# Substitutions in a minibinder against Marinicella dihydrofolate reductase

The target was dihydrofolate reductase from Marinicella.

Target sequence: MKITLIAAMDRQQLIGKDNQLPWHLPADLQFFKQQTMGKTLLMGRKTCESLPFALPGRENWVLSRNPSFHRKGFTTITDLNALPEVDELMVIGGAKIYQLMLPQATHMIITRIQAELSGDTHFPEVNWAAWQVDRLTNHPPAVDHPDWAFDFVFYRRVND

Starting binder sequence: MSYDDLTDDERDGLRAYRKYLRALKKSPKEAKRLSIVVLLLPDEILEKVKKYAAEHPDDDDDD

Structure prediction before any mutation:
């Protein structure tokens, strides 16, 4: 099974501030939609609660240790053995879920924002030498993101 | 097209879109937060809710 971590982060691997994104990048949100549409998504409870509803066109799965956690449009599991057998599982956050899934991840799709911002939540430490860049798309500053360049970077885990 | 013709996903999308439009008038921070959800809607749903909202002004909104 292909396990892909999808995230956006700054140069310090910041992913969040006060349970929100510390940036506004419409192009990144559109990219996220494109990459996740039709896929099975795995998220933690806080990420689930940050959404007003389950993301349409995608299978929304929540890992929560509380078996009573239920929300319309989401499938709740209490351990990873209950995950469906799918071609690709997209891990969409938050930080604890990224940390849990990183050892099993085969791919990453990372938006690298060329900035150093303030926040409270970071992507887990990664041994980047174990990962190969398959593809990179550079996006210089533009009208809809005048302050930051960013790259979409596709990583694959290197097994020798 | 009437509200009853919308699917549940389309109704959820419409509610989010109208909250976003109201926030654009009053709260840039709230509008930024709400735009995340609107942009993540499937394109066909987003286009349909935009059309519906243009044809059916929100009854309770502050102008």
């Amino acid at each position: 099974m292909k396990i892909t971590l999808i995230a956006a982060m700054d140069r310090q691997q910041l992913i969040g501030k006060d349970n929100q994104l510390p940036w506004h990048l419409p192009a990144d949100l559109q990219f996220f939609k494109q990459q996740t549409m039709g896929k099975t998504l795995l998220m933690g409870r806080k990420t689930c609660e940050s959404l007003p509803f389950a993301l349409p066109g995608r299978e929304n799965w929540v890992l929560s240790r509380n078996p009573s956690f239920h929300r319309k449009g989401f499938t709740t599991i209490t351990d990873l053995n209950a995950l469906p057998e799918v071609d690709e599982l997209m891990v969409i956050g938050g930080a604890k879920i990224y940390q849990l899934m990183l050892p099993q991840a085969t791919h990453m799709i990372i938006t690298r924002i060329q900035a150093e911002l303030s926040g409270d939540t970071h992507f887990p430490e990664v041994n980047w030498a174990a990962w190969q860049v398959d593809r990179l798309t550079n996006h210089p500053p533009a009208v809809d993101h005048p302050d930051w360049a960013f790259d979409f970077v596709f990583y694959r885990r290197v097994n020798d | 097209m009437s509200y009853d013709d919308l699917t549940d996903d389309e109704r959820d999308g419409l509610r989010a879109y109208r909250k976003y439009l109201r926030a654009l008038k009053k709260s840039p921070k709230e509008a930024k937060r709400l735009s995340i959800v609107v942009l993540l809607l499937p394109d066909e749903i987003l286009e349909k809710v935009k059309k519906y909202a243009a044809e059916h002004p929100d009854d309770d909104d502050d102008d």

All structures and binding outcomes described here were computed, and none was measured in an experiment.

## Leu41Ala

The Leu41Ala variant was predicted to bind worse than the starting sequence. Binder Leu41, in the loop after helix 2, had rested against the target's Phe53 and Pro56 while its backbone formed a hydrogen bond with target Lys33. With alanine there, the binder could not be placed reliably on the target. A methyl group probably fell short of the two rings that leucine had reached. The starting sequence remained the parent sequence.

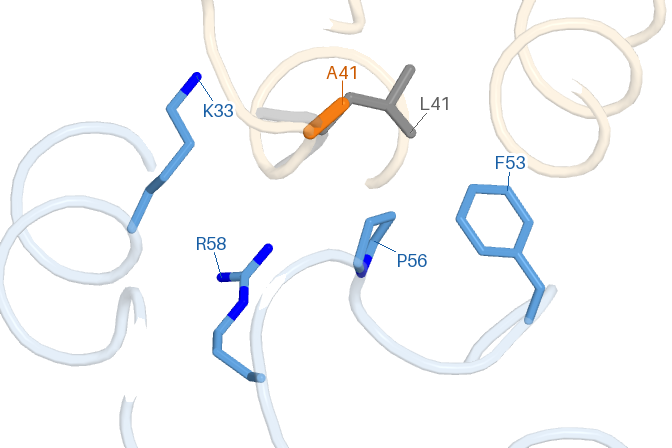
Leu41Ala beside target Lys33, Phe53, Pro56 and Arg58, with the old side chain in gray, the new one in orange and target residues in blue. Dashes in these pictures mark polar contacts in a single prediction; the text goes by what most predictions agree on, which may be fewer bonds.

## Asp12Tyr/Val37Leu

Predicted binding was weaker with Asp12Tyr/Val37Leu, and the pair was not kept. In the parent sequence, Asp12 of helix 1 lay against target Phe53, and Val37 of helix 2 met both Pro52 and Phe53. The variant gave no dependable bound structure. Two larger side chains may have crowded the same aromatic ring, but the effect of either substitution alone could not be separated.

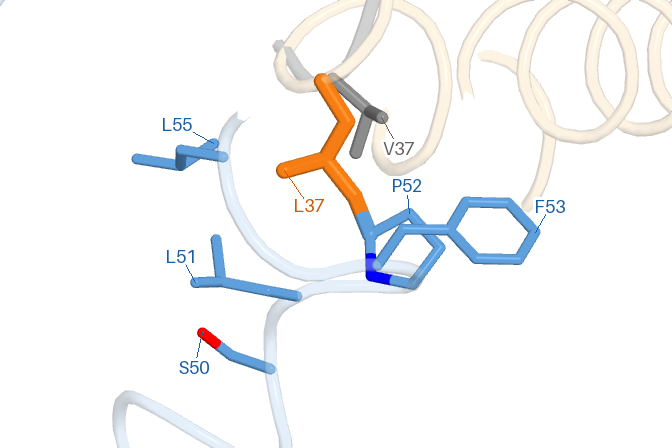
The Val37Leu substitution, with target Ser50, Leu51, Pro52, Phe53 and Leu55.

## Ser35Leu

Ser35Leu left predicted affinity essentially unchanged. The serine, in binder helix 2, only grazed target His24, and leucine did no more. A hydrophobic side chain helps chiefly when it can be buried, and this position apparently offered little surface to cover. Serine was retained.

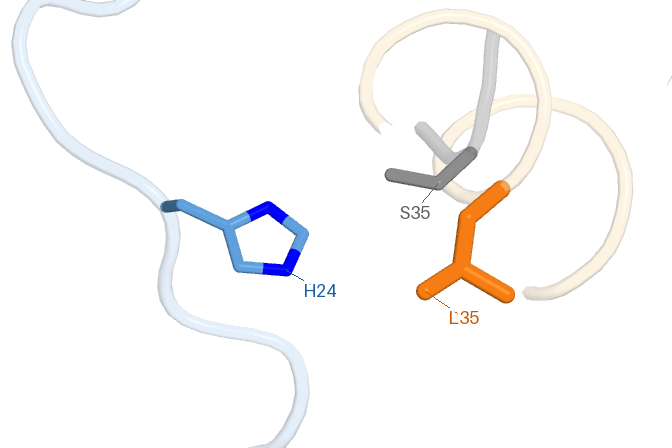
Ser35Leu near target His24.

## Asp12Leu/Asp43Ser

The modelled interface deteriorated with Asp12Leu/Asp43Ser. Binder Asp12 had contacted target Phe53, while Asp43, in helix 3, had formed a salt bridge with target Lys33. No trustworthy binding arrangement emerged for the variant. Serine lacks the charge needed for that bridge, and leucine may have been a poor fit beside Phe53, so either or both could have been responsible. The parent sequence stood.

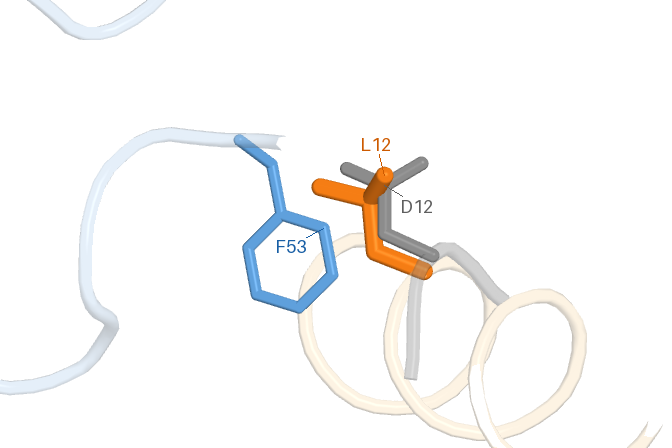
The Asp12Leu substitution beside target Phe53.

## Arg33Phe

Arg33Phe was predicted to bind worse and was discarded. Binder Arg33, in helix 2, had lain against Gln20 in a target loop, whereas the phenylalanine variant had no well-defined position on the target. A rigid, nonpolar ring was plausibly a poor replacement for a long, flexible, charged side chain next to a polar amide.

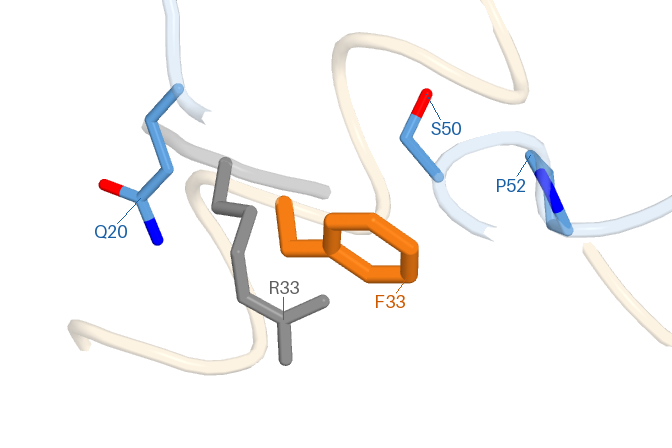
Arg33Phe with target Gln20, Ser50 and Pro52.

## Asp12Asn

With Asp12Asn, predicted binding was far stronger. Binder residue 12 lay against target Phe53 both before and after, so no new contact accounted for the gain. Asparagine is nearly the same size and shape as aspartate but carries no charge. Because it is costly to strip water from a carboxylate beside a nonpolar ring, the neutral amide may have preserved the fit at a lower price. This variant became the parent sequence.

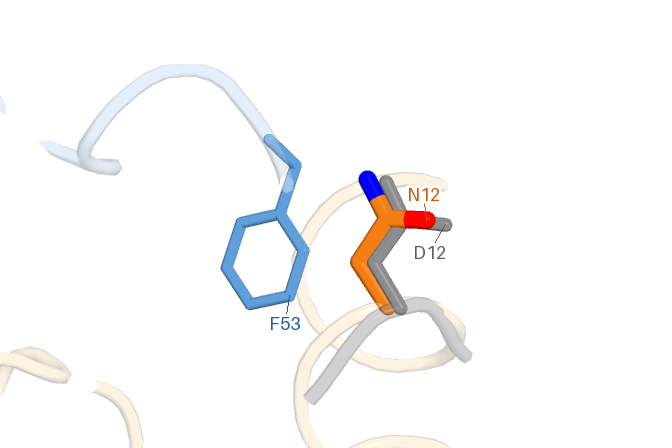
Asp12Asn next to target Phe53.

## Val37Ile

The modelled interface improved with Val37Ile. Like valine, the isoleucine in binder helix 2 contacted target Pro52 and Phe53. Isoleucine keeps valine's branch at the beta carbon and adds one carbon, which probably filled the space against these rings more completely. Leucine, which branches farther out, had been tested only together with Asp12Tyr and so offered no clean comparison. Ile37 joined Asn12 in the parent sequence.

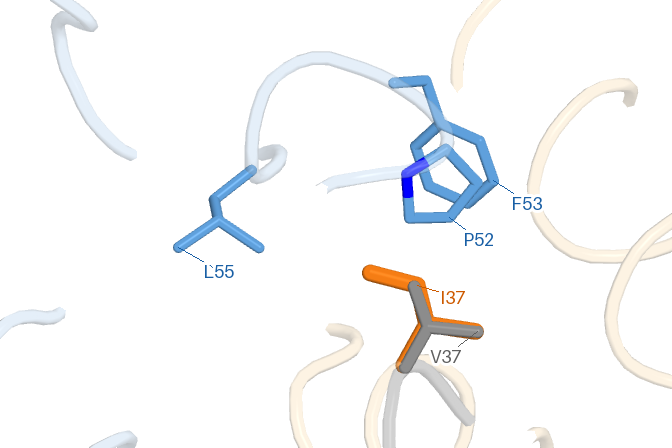
Val37Ile with target Pro52, Phe53 and Leu55.

## Lys32Thr

Predicted affinity was lower for Lys32Thr. Both side chains touched target His24 from binder helix 2, and the contacts therefore did not explain the decline. One possibility was that threonine, which is short and beta-branched, sat less comfortably in this part of the helix. Lysine stayed in place.

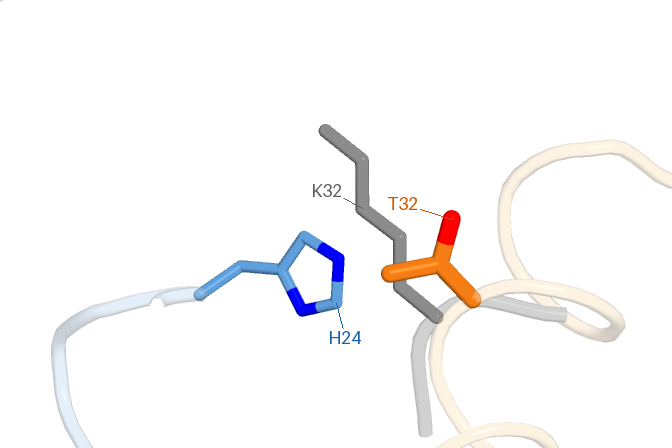
Lys32Thr beside target His24.

## Leu39Met

Leu39Met was predicted to bind about as well as the parent sequence. Methionine, in binder helix 2, kept leucine's contacts with target Pro26 and Leu29, as well as the backbone hydrogen bond to target Lys33. The adjacent binder Leu40 gained contact with that lysine and lost contact with target Leu29. A flexible nonpolar chain of similar volume seemed to serve equally well, and the substitution was not adopted.

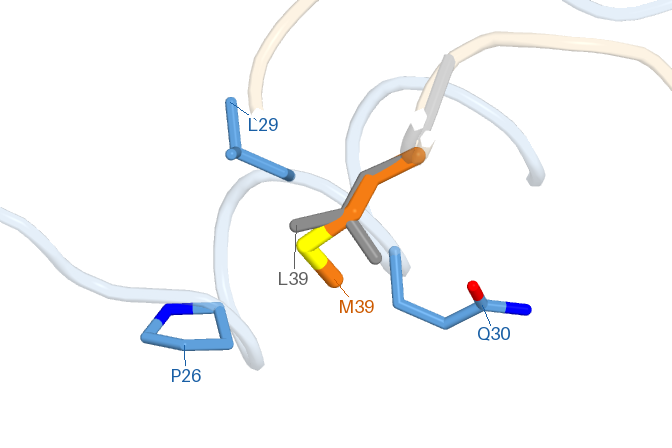
Leu39Met with target Pro26, Leu29 and Gln30.

## Leu39Phe

The Leu39Phe variant was inferior by the score and was set aside. Phenylalanine still met target Pro26 and Leu29, and the backbone hydrogen bond to target Lys33 survived. With the same partners present, the cause was uncertain. The tolerance of methionine suggested that this face of the target helix accommodated a medium-sized chain more readily than a broad, flat ring.

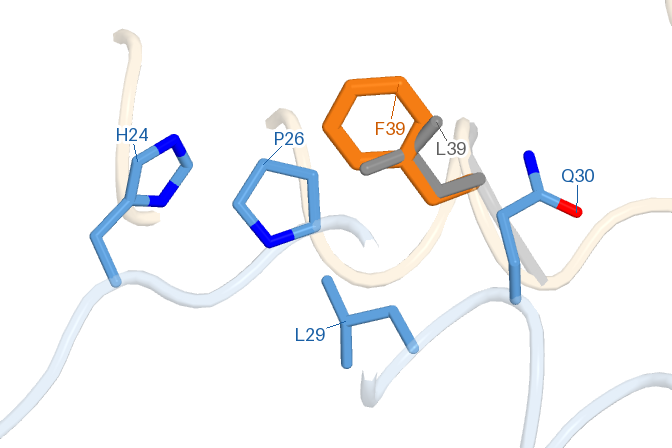
Leu39Phe with target His24, Pro26, Leu29 and Gln30.

## Leu41Tyr

Predicted binding was far weaker with Leu41Tyr. The tyrosine retained the contacts with target Phe53 and Pro56 and the backbone hydrogen bond to target Lys33, but the surrounding interface shifted. In binder helix 1, Asp9 lost target Pro56, and Asn12 and Ala16 both lost Phe53. In helix 2, Ile36 gained target His24, and Leu40 gained Pro52 and Phe53.

The larger ring appeared to have pushed helix 1 away, at a cost that the new contacts did not repay. Taken with Leu41Ala, this suggested a site for which alanine was too small and tyrosine too large. Leucine was retained.

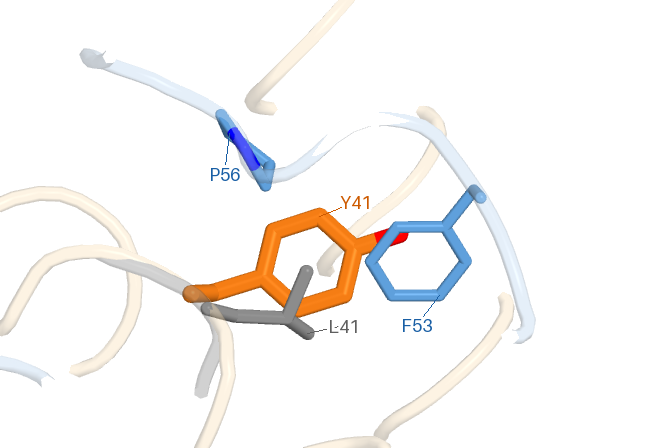
Leu41Tyr against target Phe53 and Pro56.

## Arg33Thr

Arg33Thr lowered predicted affinity and was not carried forward. In the current parent sequence, binder Arg33 only brushed target Gln20, and threonine made no lasting contact with the target. So marginal a contact hardly explained the outcome. Since phenylalanine had also fared worse, arginine may have contributed through its charge or its tendency to stabilize a helix.

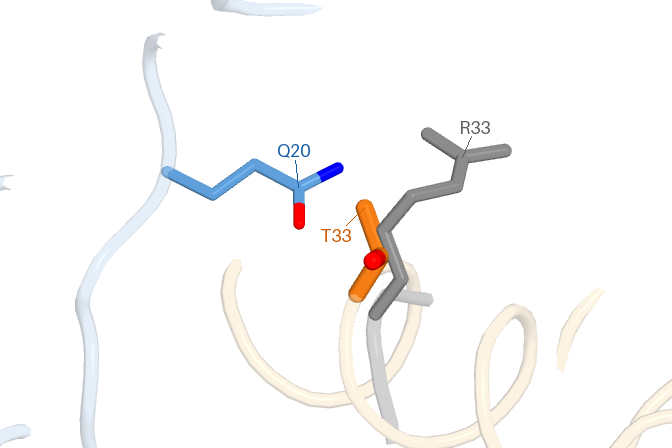
Arg33Thr near target Gln20.

## Lys29Glu/Leu39Ile

The Lys29Glu/Leu39Ile variant was predicted to bind better. Binder residue 29, in helix 2, had no persistent target contact as either lysine or glutamate. Ile39 kept the contacts with target Pro26 and Leu29 and the backbone hydrogen bond to target Lys33, and it also reached target Gln30.

Isoleucine's different branching may have matched the target helix more closely. However, the charge reversal at binder position 29 could have affected helix stability or longer-range electrostatics, and neither substitution was tested alone. Both entered the parent sequence.

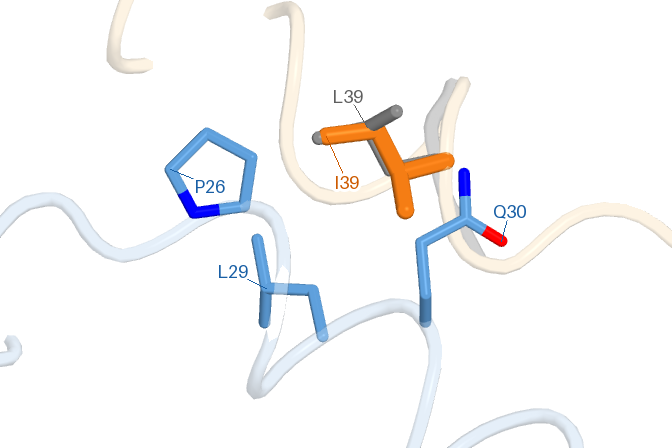
The Leu39Ile substitution, with target Pro26, Leu29 and Gln30.

## Leu40Gln

Leu40Gln was predicted to bind worse. Leu40, at the end of binder helix 2, had nestled among target Leu29, Phe32, Lys33 and Leu55, with a backbone hydrogen bond to target Arg58. Glutamine kept that bond and the contacts with Phe32, Lys33 and Leu55. It replaced the packing against Leu29 with a hydrogen bond to that residue's backbone and added a further bond to Arg58. Meanwhile, binder Leu41 and Ile45 lost contact with target Pro56.

An amide gives up hydrogen bonds to water on entering a largely nonpolar pocket, so its new bonds probably could not make up for the lost packing. The parent sequence kept leucine.

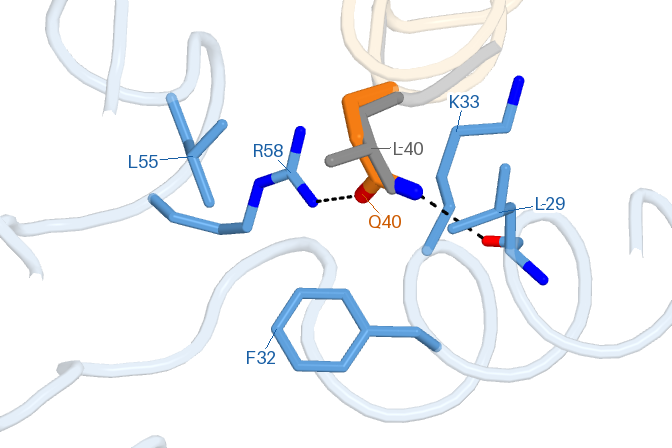
Leu40Gln among target Leu29, Phe32, Lys33, Leu55 and Arg58.

## Ala16Trp

The modelled interface deteriorated sharply with Ala16Trp. Alanine, in binder helix 1, had sat against target Phe53. Tryptophan touched Pro52 as well, and binder Ile36 gained target His24. However, binder Asn12 lost Phe53, Leu41 lost target Pro56, and a salt bridge between binder Asp8 and target Lys72 disappeared. The bulky indole probably acted as a wedge where alanine had allowed a close approach. The substitution was rejected.

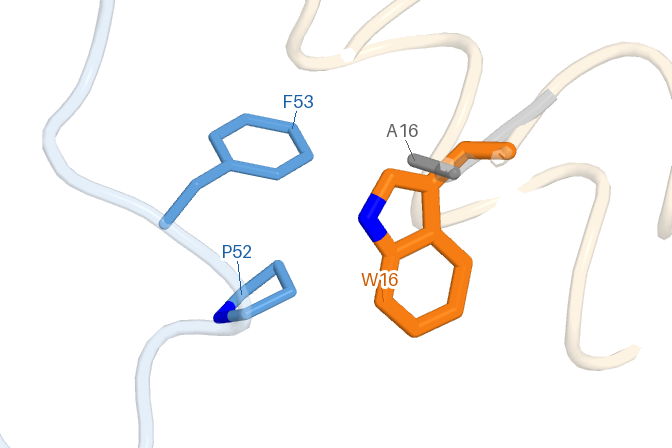
Ala16Trp with target Pro52 and Phe53.

## Lys32Asp

Lys32Asp made no appreciable difference to predicted binding, and lysine was retained. Aspartate at this binder position still contacted target His24. Tolerance of a shorter side chain with the opposite charge argued that neither lysine's length nor its positive charge was essential. The earlier decline with threonine may instead have reflected its branching or lack of charge.

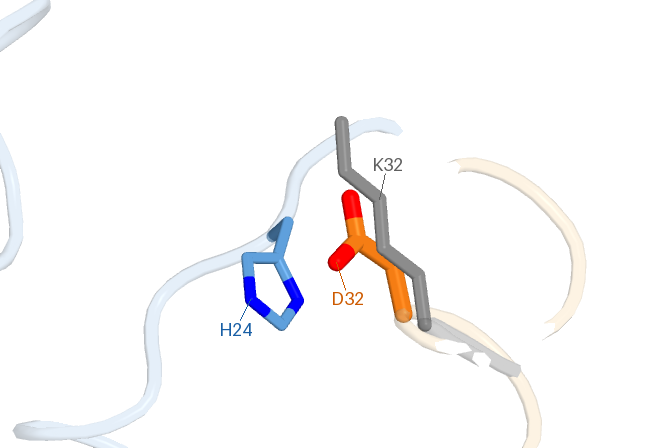
Lys32Asp beside target His24.

## Gly13Glu

Predicted affinity was much lower for Gly13Glu. Gly13, in binder helix 1, had made only glancing contact with target Phe53, and glutamate made similarly slight contact with Pro56. The larger changes occurred nearby, where binder Asp8 lost its salt bridge to target Lys72, Asp9 lost Pro56, and Asn12 lost Phe53. Glycine's value probably lay in the room it left, since a charged side chain here seemed to hold the helix away from the nonpolar target loop. The parent sequence was unchanged.

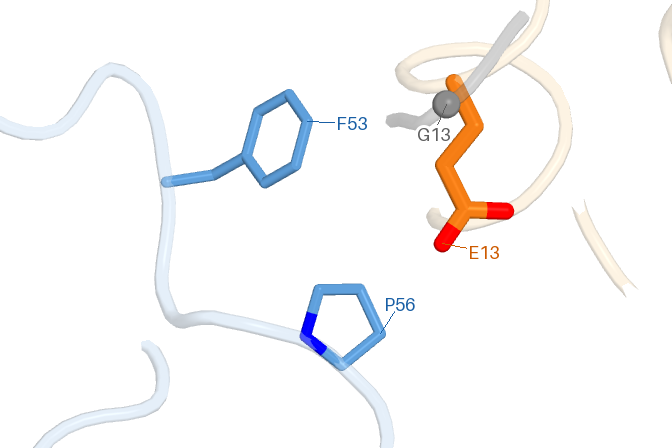
Gly13Glu near target Phe53 and Pro56.

## Asn12Ile

Asn12Ile was predicted to bind far worse, so asparagine was kept. Isoleucine still lay against target Phe53, but binder Asp8 lost its bridge to target Lys72 and binder Ile45 lost target Pro56. The branched hydrocarbon may have altered how the binder was seated. Its poor showing suggested that the benefit of asparagine depended on shape or polarity as well as on neutrality. The tyrosine and leucine variants agreed with this reading, although each had carried a second substitution.

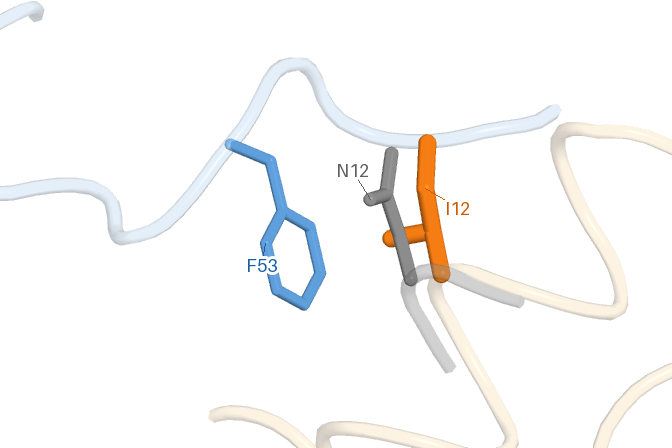
Asn12Ile next to target Phe53.

## The final design

The best design carried Asp12Asn/Lys29Glu/Val37Ile/Leu39Ile. It was predicted to bind far better than the starting sequence, and its interface was modelled with confidence.

Final binder sequence: MSYDDLTDDERNGLRAYRKYLRALKKSPEEAKRLSIIVILLPDEILEKVKKYAAEHPDDDDDD

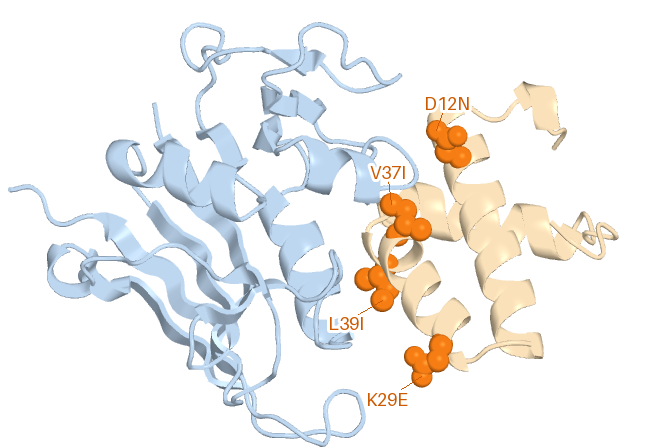
The whole final complex, with the target in pale blue, the binder in pale orange and the side chains that differ from the start as orange spheres.

## What the predictions favored against this target

The predictions favored medium-sized aliphatic side chains at the center of the interface. Binder Ile37 covered target Pro52 and Phe53, Leu40 occupied the pocket lined by target Leu29, Phe32 and Leu55, and Leu41 spanned target Phe53 and Pro56. Binder position 39, facing target Pro26 and Leu29, accepted leucine, methionine or isoleucine, the last tested only with Glu29. Binder Ile36, Pro42 and Ile45 extended this nonpolar surface but were never varied.

Helix 1 did best with compact residues near target Phe53: a neutral, polar asparagine at position 12, glycine at 13 and alanine at 16. Backbone hydrogen bonds from binder residues 39 and 41 to target Lys33, and from residue 40 to target Arg58, accompanied the packing, as did salt bridges from binder Asp43 to target Lys33 and from Asp8 to target Lys72. At the edge, arginine was preferred at binder position 33, either lysine or aspartate served at 32, and leucine added nothing at 35.

The predictions disfavored aromatic rings at binder positions 16, 33, 39 and 41, alanine at 41, glutamine at 40, glutamate at 13, aspartate or isoleucine at 12, and threonine at 32 or 33. The largest predicted losses all coincided with helix 1 losing contacts, even when the substituted residue kept or added contacts of its own.